# A minibinder for a Bacillus Tubby C-terminal domain-containing protein

Target sequence: MKLYQYKWRPAYFTNPAEILDENSNCIGTIKKHYSNVFIRLLDVILEGKYFVQYQIHQQNDLIFETKAILNPFKKRQYKINYYGNDKHIEFLLIDKKMFDIVEVTSFDFDGETFHLKKAPFEWGQLTVNDELIAEWHIPLKPPFTCKFKLYNSSYENMVLFLIGIFHTYLTFK

Starting binder: MSEAKKYLEELAKEGEISQATVDLIAEYFGDDELFDEVFEEAKKLKKYLPNFEDNPEIVFEEIKKLLEIQKKVKENNQ

In silico complex, binder last:
């Protein structure tokens, strides 16, 4: 098991946060990004995160970008762009919410299907073929440090992508 | 002071946004009437967004109105 952490930036602050491994080495940064001031104002007034993008950078290179797709006639969707490992992969992460209080989604990546689930008072969980491969947590009280646990080292080269997915699905609201 | 600007200043006092963000937004609009128009339409949209699938047509119409205001703001900034 490997542990990663980064500070959660509240509200509409766009300053980056370092993503640290268990030895406190920075492996990347995560931040909010607004493409223009008008949509930033809209999110502030709406008290929501409808137009913000989340970006992950590694050595100043953009490797992960996401934004919500606001369509009132469909379930919530998030556009995912991944540029890591000399690839460009684009797909939609679609909310498949089970019951009123359990967040559920799935996505295909590199020939595998990943299942993400967040029940109340539990860590977010990511499974592949019924194996728990990672967990993610945001605290309800200070200190506001997001934590990511990787249980299967075969996915270590995808950590920034997986953090991006958890952050997108569980914090864009 | 415009109602929209009062709202942003209060959020900055509460630590929800930085004063730098308030200044950036105020500089961008410059016109208090358009700033307040955005504020009023966004407040209408805010009522429906938590349950947007219950009122999809209302949400769509309010988004269209906001896009029209954005167009006016861009014209004023030229």
């Amino acid at each position: 098991m490997k542990l990663y952490q980064y500070k959660w930036r509240p509200a509409y602050f766009t300053n980056p946060a370092e993503i640290l491994d268990e030895n406190s080495n920075c492996i990347g940064t995560i931040k909010k990004h607004y493409s223009n001031v008008f949509i930033r104002l809209l999110d502030v007034i709406l008290e929501g995160k409808y137009f913000v993008q989340y970006q992950i950078h590694q050595q100043n290179d953009l490797i992960f970008e996401t934004k919500a797709i606001l369509n009132p006639f469909k379930k919530r969707q998030y556009k995912i762009n991944y540029y890591g490992n000399d690839k460009h992969i684009e797909f939609l992460l679609i909310d498949k919410k089970m019951f009123d209080i359990v967040e559920v989604t799935s996505f295909d990546f590199d020939g595998e299907t990943f299942h993400l689930k967040k029940a109340p008072f539990e860590w977010g969980q990511l499974t592949v073929n019924d194996e728990l491969i990672a967990e993610w947590h945001i605290p309800l009280k200070p200190p506001f440090t997001c934590k990511f646990k990787l249980y299967n080292s075969s996915y270590e080269n995808m950590v920034l992508f997986l953090i991006g997915i958890f952050h997108t699905y569980l914090t864009f609201k | 002071m415009s109602e929209a600007k009062k709202y942003l200043e209060e959020l900055a006092k509460e630590g929800e946004i930085s004063q730098a963000t308030v200044d950036l937004i105020a500089e961008y609009f410059g016109d208090d009437e358009l700033f307040d128009e955005v504020f009023e339409e966004a407040k209408k949209l805010k009522k429906y967004l938590p349950n947007f699938e219950d009122n999809p047509e209302i949400v769509f119409e309010e988004i269209k109105k906001l896009l029209e205001i954005q167009k006016k703001v861009k014209e004023n900034n030229q």

All structures and binding outcomes here are computed rather than measured.

## The binder's loops and the target's polar side chains

After I17→L + F52→P, the binder is predicted to gain affinity over the starting design. L17 rests on target V44, where isoleucine lay against Y12. P52 keeps target P72 but gives up N71 and R76, and binder T21 loses its hydrogen bond to target R40. These contacts don't explain the gain, but the pair becomes the incumbent, our best design so far.

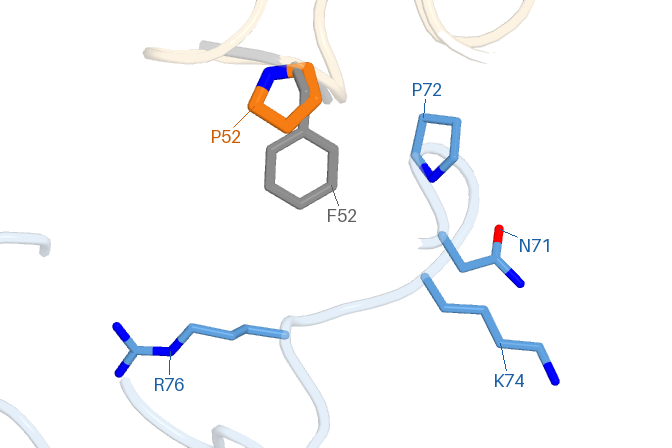
F52→P near target N71, P72 and R76, with the old side chain gray, the new one orange and target residues blue. The close-ups each come from a single predicted structure, whose polar contacts are dashed; some don't hold up in repeat predictions, and the text doesn't count them.

With Y7→F + T21→D, modelled binding goes up. Y7 hydrogen-bonded to target E47 and the V44 backbone; F7, lacking the hydroxyl, packs against I45 instead. T21 only grazed target R40, whereas D21 lies along it and forms a salt bridge. Charge pairing plausibly helps, though either substitution could be responsible. Both carry forward.

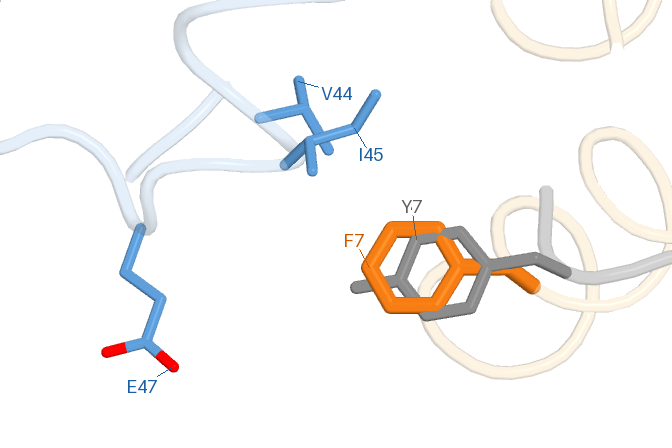
Y7→F beside target V44, I45 and E47.

Given E16→Q + K46→E, the candidate is expected to fall far short of the incumbent. It has no reliable bound arrangement, so only the old contacts can guide us. E16 sat against target Y12, while K46 lay on target L46 and salt-bridged E47. Reversing that charge would put two carboxylates together, a likely liability.

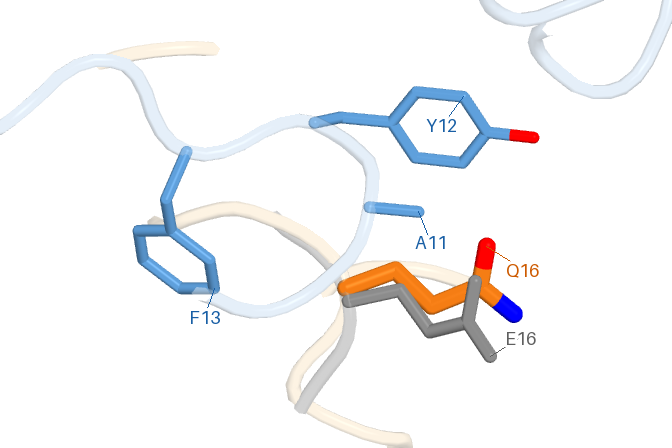
E16→Q near target A11, Y12 and F13, with the candidate laid onto the earlier design's pose.

The prediction for E16→R + F39→E + Q70→D is severely impaired binding. R16 contacts target A11 in place of Y12, and D70 stays on target F38. F39 covered target I45, which E39 hardly reaches. I suspect trading an aromatic ring for a charge on this nonpolar surface is costly, but it isn't tested alone.

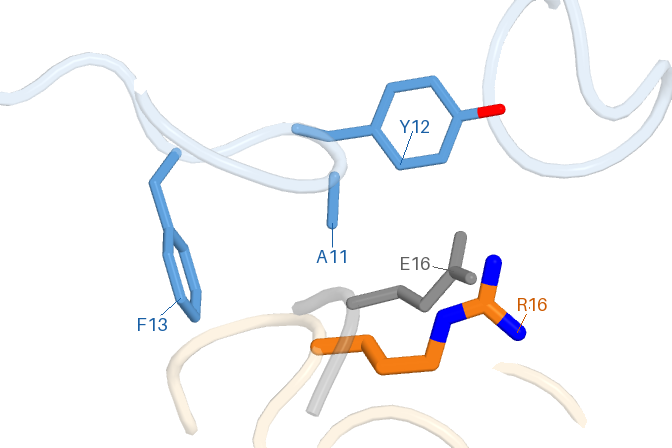
E16→R beside target A11, Y12 and F13.

## The face of the target helix

Candidate L8→F + E16→V has lower predicted affinity than the incumbent. F8 extends from target L41 to V44 and I45, but V16 only brushes Y12 and F13. Meanwhile, binder D21 loses its salt bridge to target R40, and binder I25 leaves target V37. Extra packing in one place seems to come at the neighbours' expense.

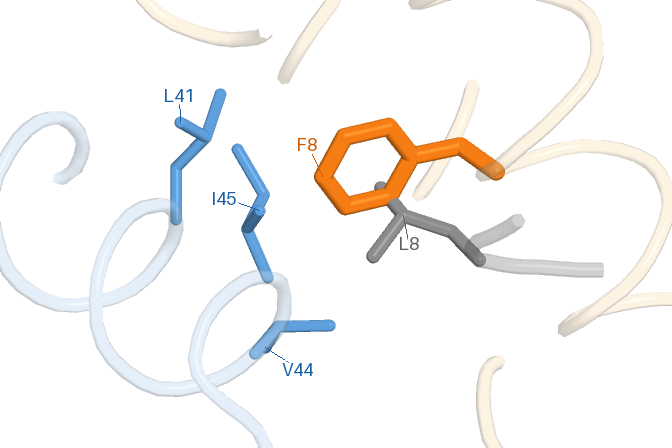
L8→F against target L41, V44 and I45.

After L11→Q + E40→I + I69→L, computed affinity rises. Q11 settles on target V44, which leucine barely reached. Position 40 has no persistent target contact either way, and position 69 still only skims target F38. Elsewhere, binder F7 and L8 pick up target V44, and binder V73 picks up F38. The benefit may be an indirect improvement in fit. This is the new incumbent.

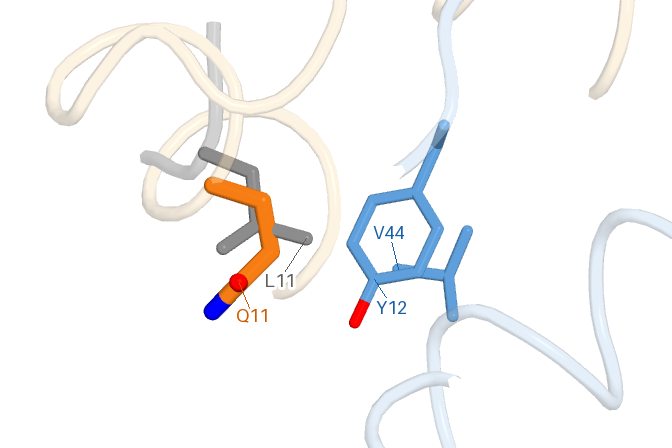
L11→Q near target Y12 and V44.

With L8→M + S18→L + L49→M, predicted binding stays about level. M8 preserves the contacts with target L41 and V44, and L18 packs on target F13, which serine scarcely touched. M49 holds target L46 and Y50 but drops P72. Methionine seems a workable substitute for leucine, yet the incumbent stays.

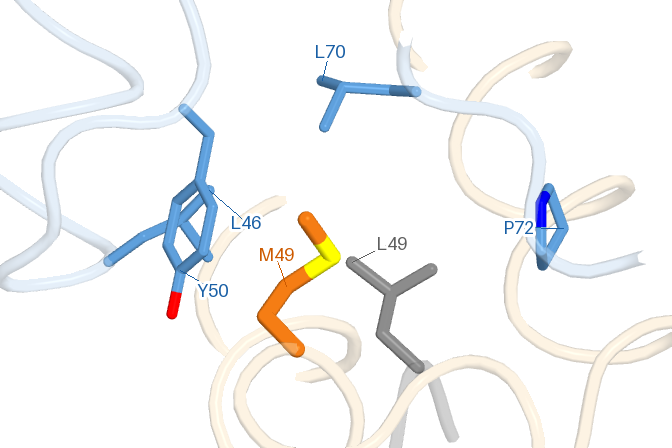
L49→M among target L46, Y50, L70 and P72.

Given S18→V + P52→W, the candidate is expected to bind far more weakly. V18 gains target F13, much as leucine did. Proline sat on target P72 and F73; tryptophan leaves F73 and spreads over L70, N71 and P72. The compact, rigid proline may suit this binder loop better than a bulky ring.

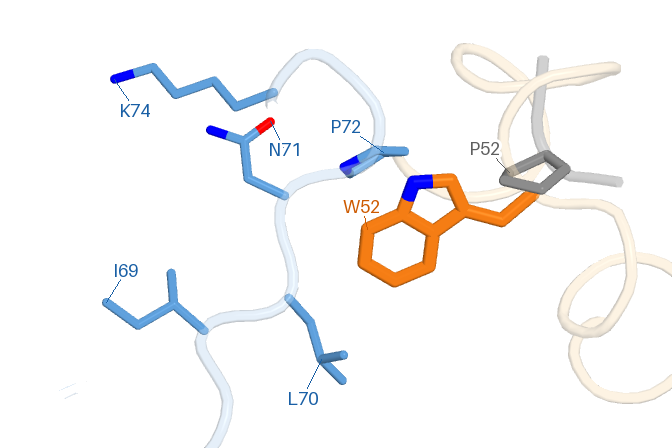
P52→W beside target L70, N71 and P72, with the old binder laid onto the new pose.

For L8→F + F39→W + A42→Y, the forecast is sharply impaired binding, and no convincing complex emerges. In the incumbent, L8 meets target L41 and V44, while F39 and A42 both meet I45. Enlarging them all probably overfills the space along the target helix.

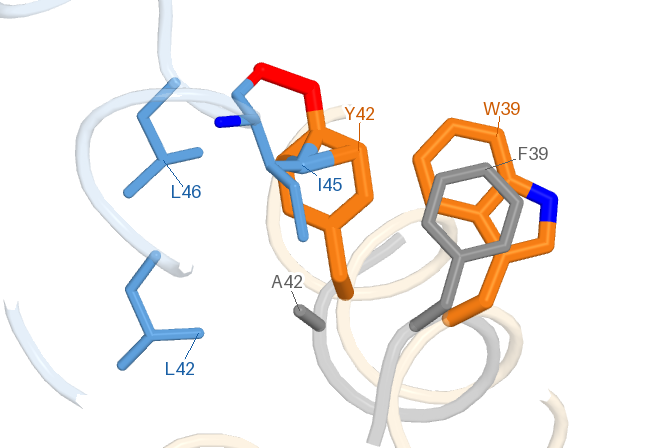
A42→Y and F39→W near target L42, I45 and L46.

## Around target P72, E47 and R40

Candidate L24→E + I63→L has predicted affinity similar to the incumbent's. Position 24 only grazes target V37 as either residue, which may be why a charge is tolerated. L63 packs on target L70, whereas isoleucine just brushed P72. Neither substitution is kept.

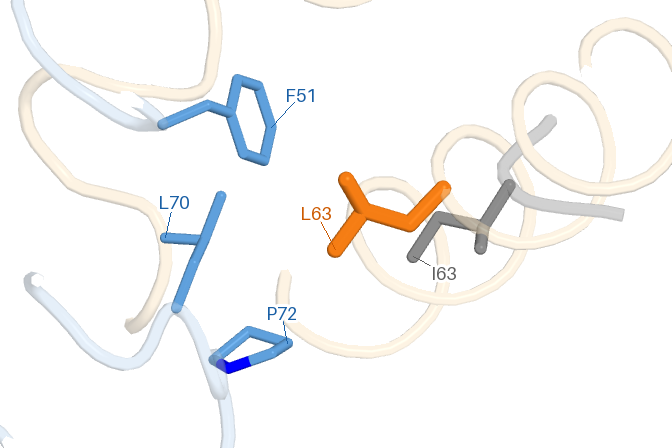
I63→L near target F51, L70 and P72.

After E61→A + I63→L, modelled affinity is again on a par with the incumbent's. Position 61 has no lasting target contact before or after, and L63 once more reaches target L70. That added contact brings no evident benefit in either pairing, and the incumbent stands.

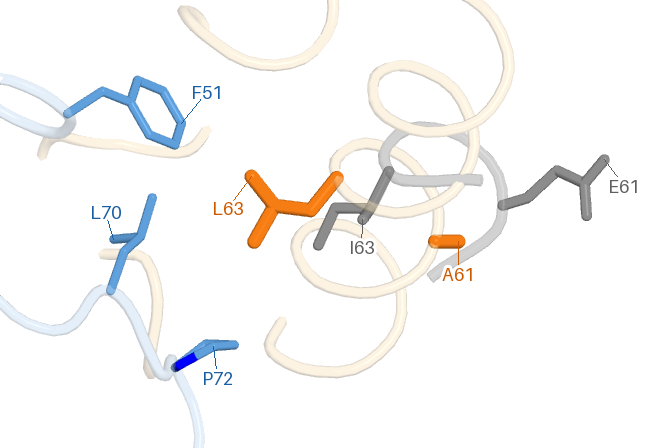
I63→L and E61→A, with target F51, L70 and P72.

With Q11→Y + K46→Y, predicted binding drops steeply, and the binder cannot be placed with confidence. Q11 had rested on target V44. Tyrosine at 46 cannot reproduce lysine's salt bridge to target E47, so both replacements of K46 point to a need for positive charge, although each has a companion substitution.

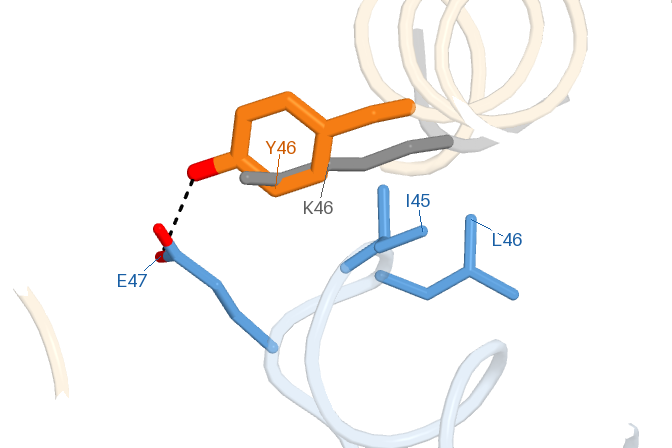
K46→Y near target I45, L46 and E47.

Given D21→E + F39→N, the candidate is expected to trail the incumbent by a wide margin. E21 retains the salt bridge to target R40, though its packing shifts to F13. N39 all but loses target I45. Binder L8 also leaves target L41 and V44, and binder E16 loses its backbone hydrogen bond to target Y12. The salt bridge evidently isn't enough, and losing F39 is again a suspect.

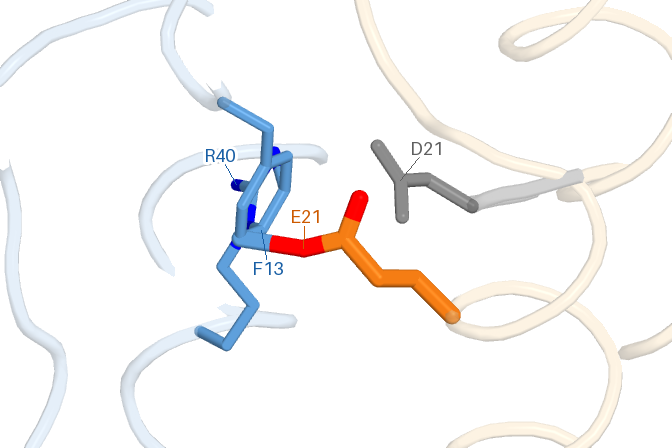
D21→E beside target F13 and R40.

The calculation for L17→Y + P52→M gives greatly impaired binding. L17 only brushed target Y12 and F13; Y17 packs on Y12 and V44, but the neighbouring E16 loses its backbone hydrogen bond to Y12. M52, like tryptophan, keeps target P72 while exchanging F73 for L70. This fits a preference for proline, though the disturbed first loop could matter too.

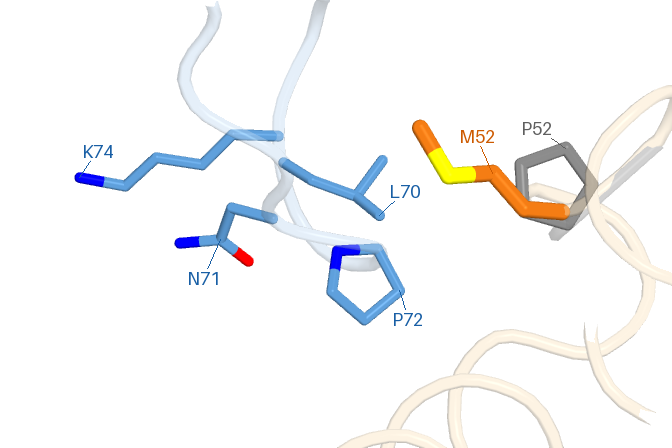
P52→M near target L70, N71 and P72, with the old binder laid onto the new pose.

## Target V37, F38 and their surroundings

Candidate Y28→A + Q70→N comes out lower in predicted affinity. Y28 spanned target V37 and F38, and alanine reaches only V37. N70 keeps glutamine's contact with target F38, so the missing aromatic ring is the likelier cause.

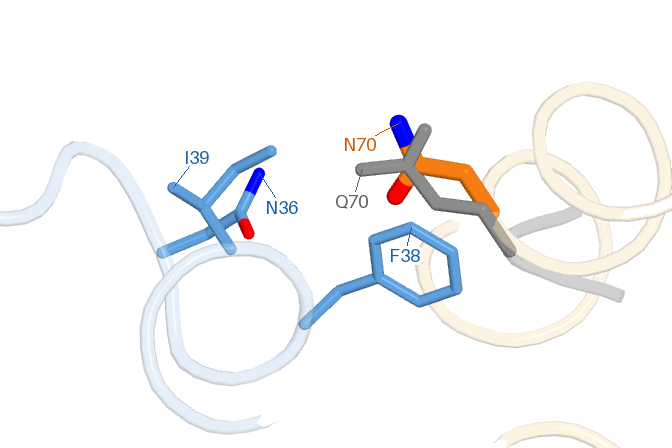
Q70→N near target N36, F38 and I39.

After D21→Q + I25→Y, the binder is predicted to lose affinity. Neutral Q21 forfeits the salt bridge and barely meets target R40. Y25 keeps isoleucine's packing on target V37 and L41 and hydrogen-bonds to their backbone, but loses R40. Binder K43 gains a salt bridge to target E47, while binder L8 leaves V44. The new polar contacts apparently don't repay the losses.

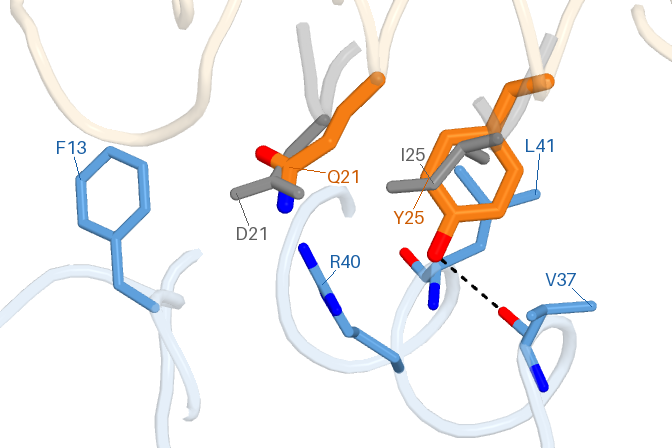
I25→Y and D21→Q among target F13, V37, R40 and L41.

With F7→L + L17→W + L49→W, modelled binding falls a long way, leaving no trustworthy pose. F7 had covered target V44 and I45, L17 had skimmed Y12 and F13, and L49 had fitted against L46, Y50 and P72. Crowding by the tryptophans is plausible, as is the loss of F7's ring.

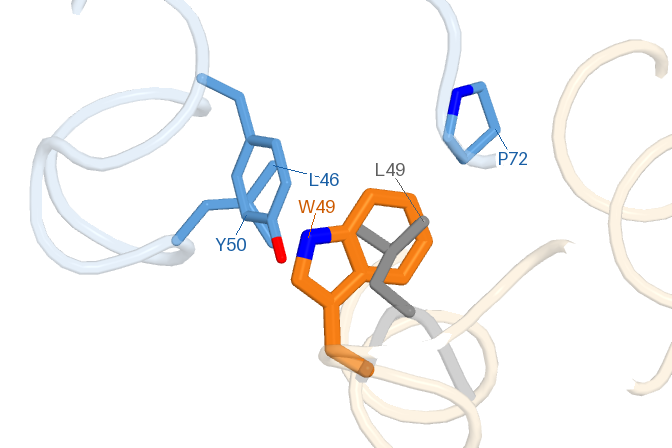
L49→W near target L46, Y50 and P72, with the candidate laid onto the earlier design's pose.

Given D21→S + Y28→R, the candidate is expected to bind much less well than the incumbent. S21 offers target R40 a hydrogen bond in place of the salt bridge. R28, like alanine, keeps target V37 but loses F38. Both charge pairing and aromatic packing go, and either may account for the drop.

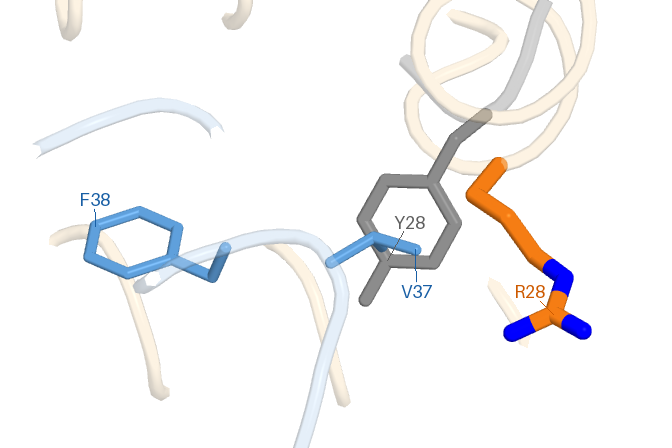
Y28→R beside target V37 and F38.

## What this target wants

The best design overall carries Y7→F + L11→Q + I17→L + T21→D + E40→I + F52→P + I69→L. It is predicted to bind far better than the start, with a confidently modelled interface.

Final binder: MSEAKKFLEEQAKEGELSQADVDLIAEYFGDDELFDEVFIEAKKLKKYLPNPEDNPEIVFEEIKKLLELQKKVKENNQ

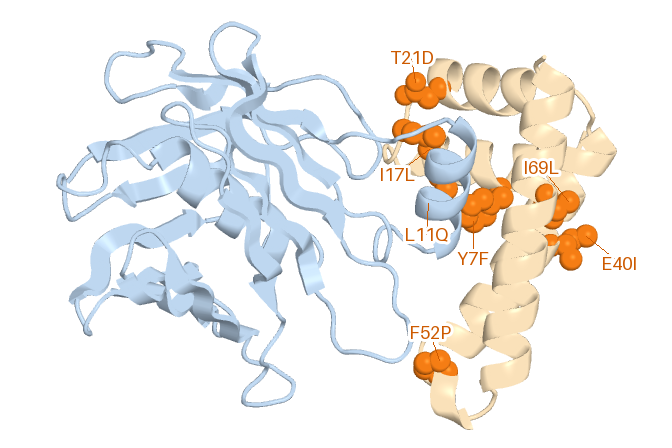
The final complex, with the target pale blue, the binder pale orange and side chains that differ from the start as orange spheres.

The predictions favor a close-fitting nonpolar surface over the target helix from V37 to L46. Binder Y28 and F29 supply aromatic rings for target F38, with support from V38, Q70 and V73. Binder L8, I25, F29 and F35 cover target L41, and binder F7, L8 and Q11 meet V44. Target I45 takes binder F7, F39 and the small A42.

Around that surface, the predictions favor aspartate at binder 21 opposite target R40, lysine at 46 opposite target E47, and E16 with its backbone bonded to target Y12. At the target's P72 and F73 loop, they favor compact nonpolar side chains, as in binder L49, P52, P56 and V59.

They disfavor polar replacements for binder F39, removing the ring at 28, losing either charge pair, and added aromatic bulk at 8, 17, 42, 49 or 52. Positions 24, 61 and 63 look more forgiving. Since every substitution comes with others, these preferences are inferences, best supported where different replacements at a position tell the same story.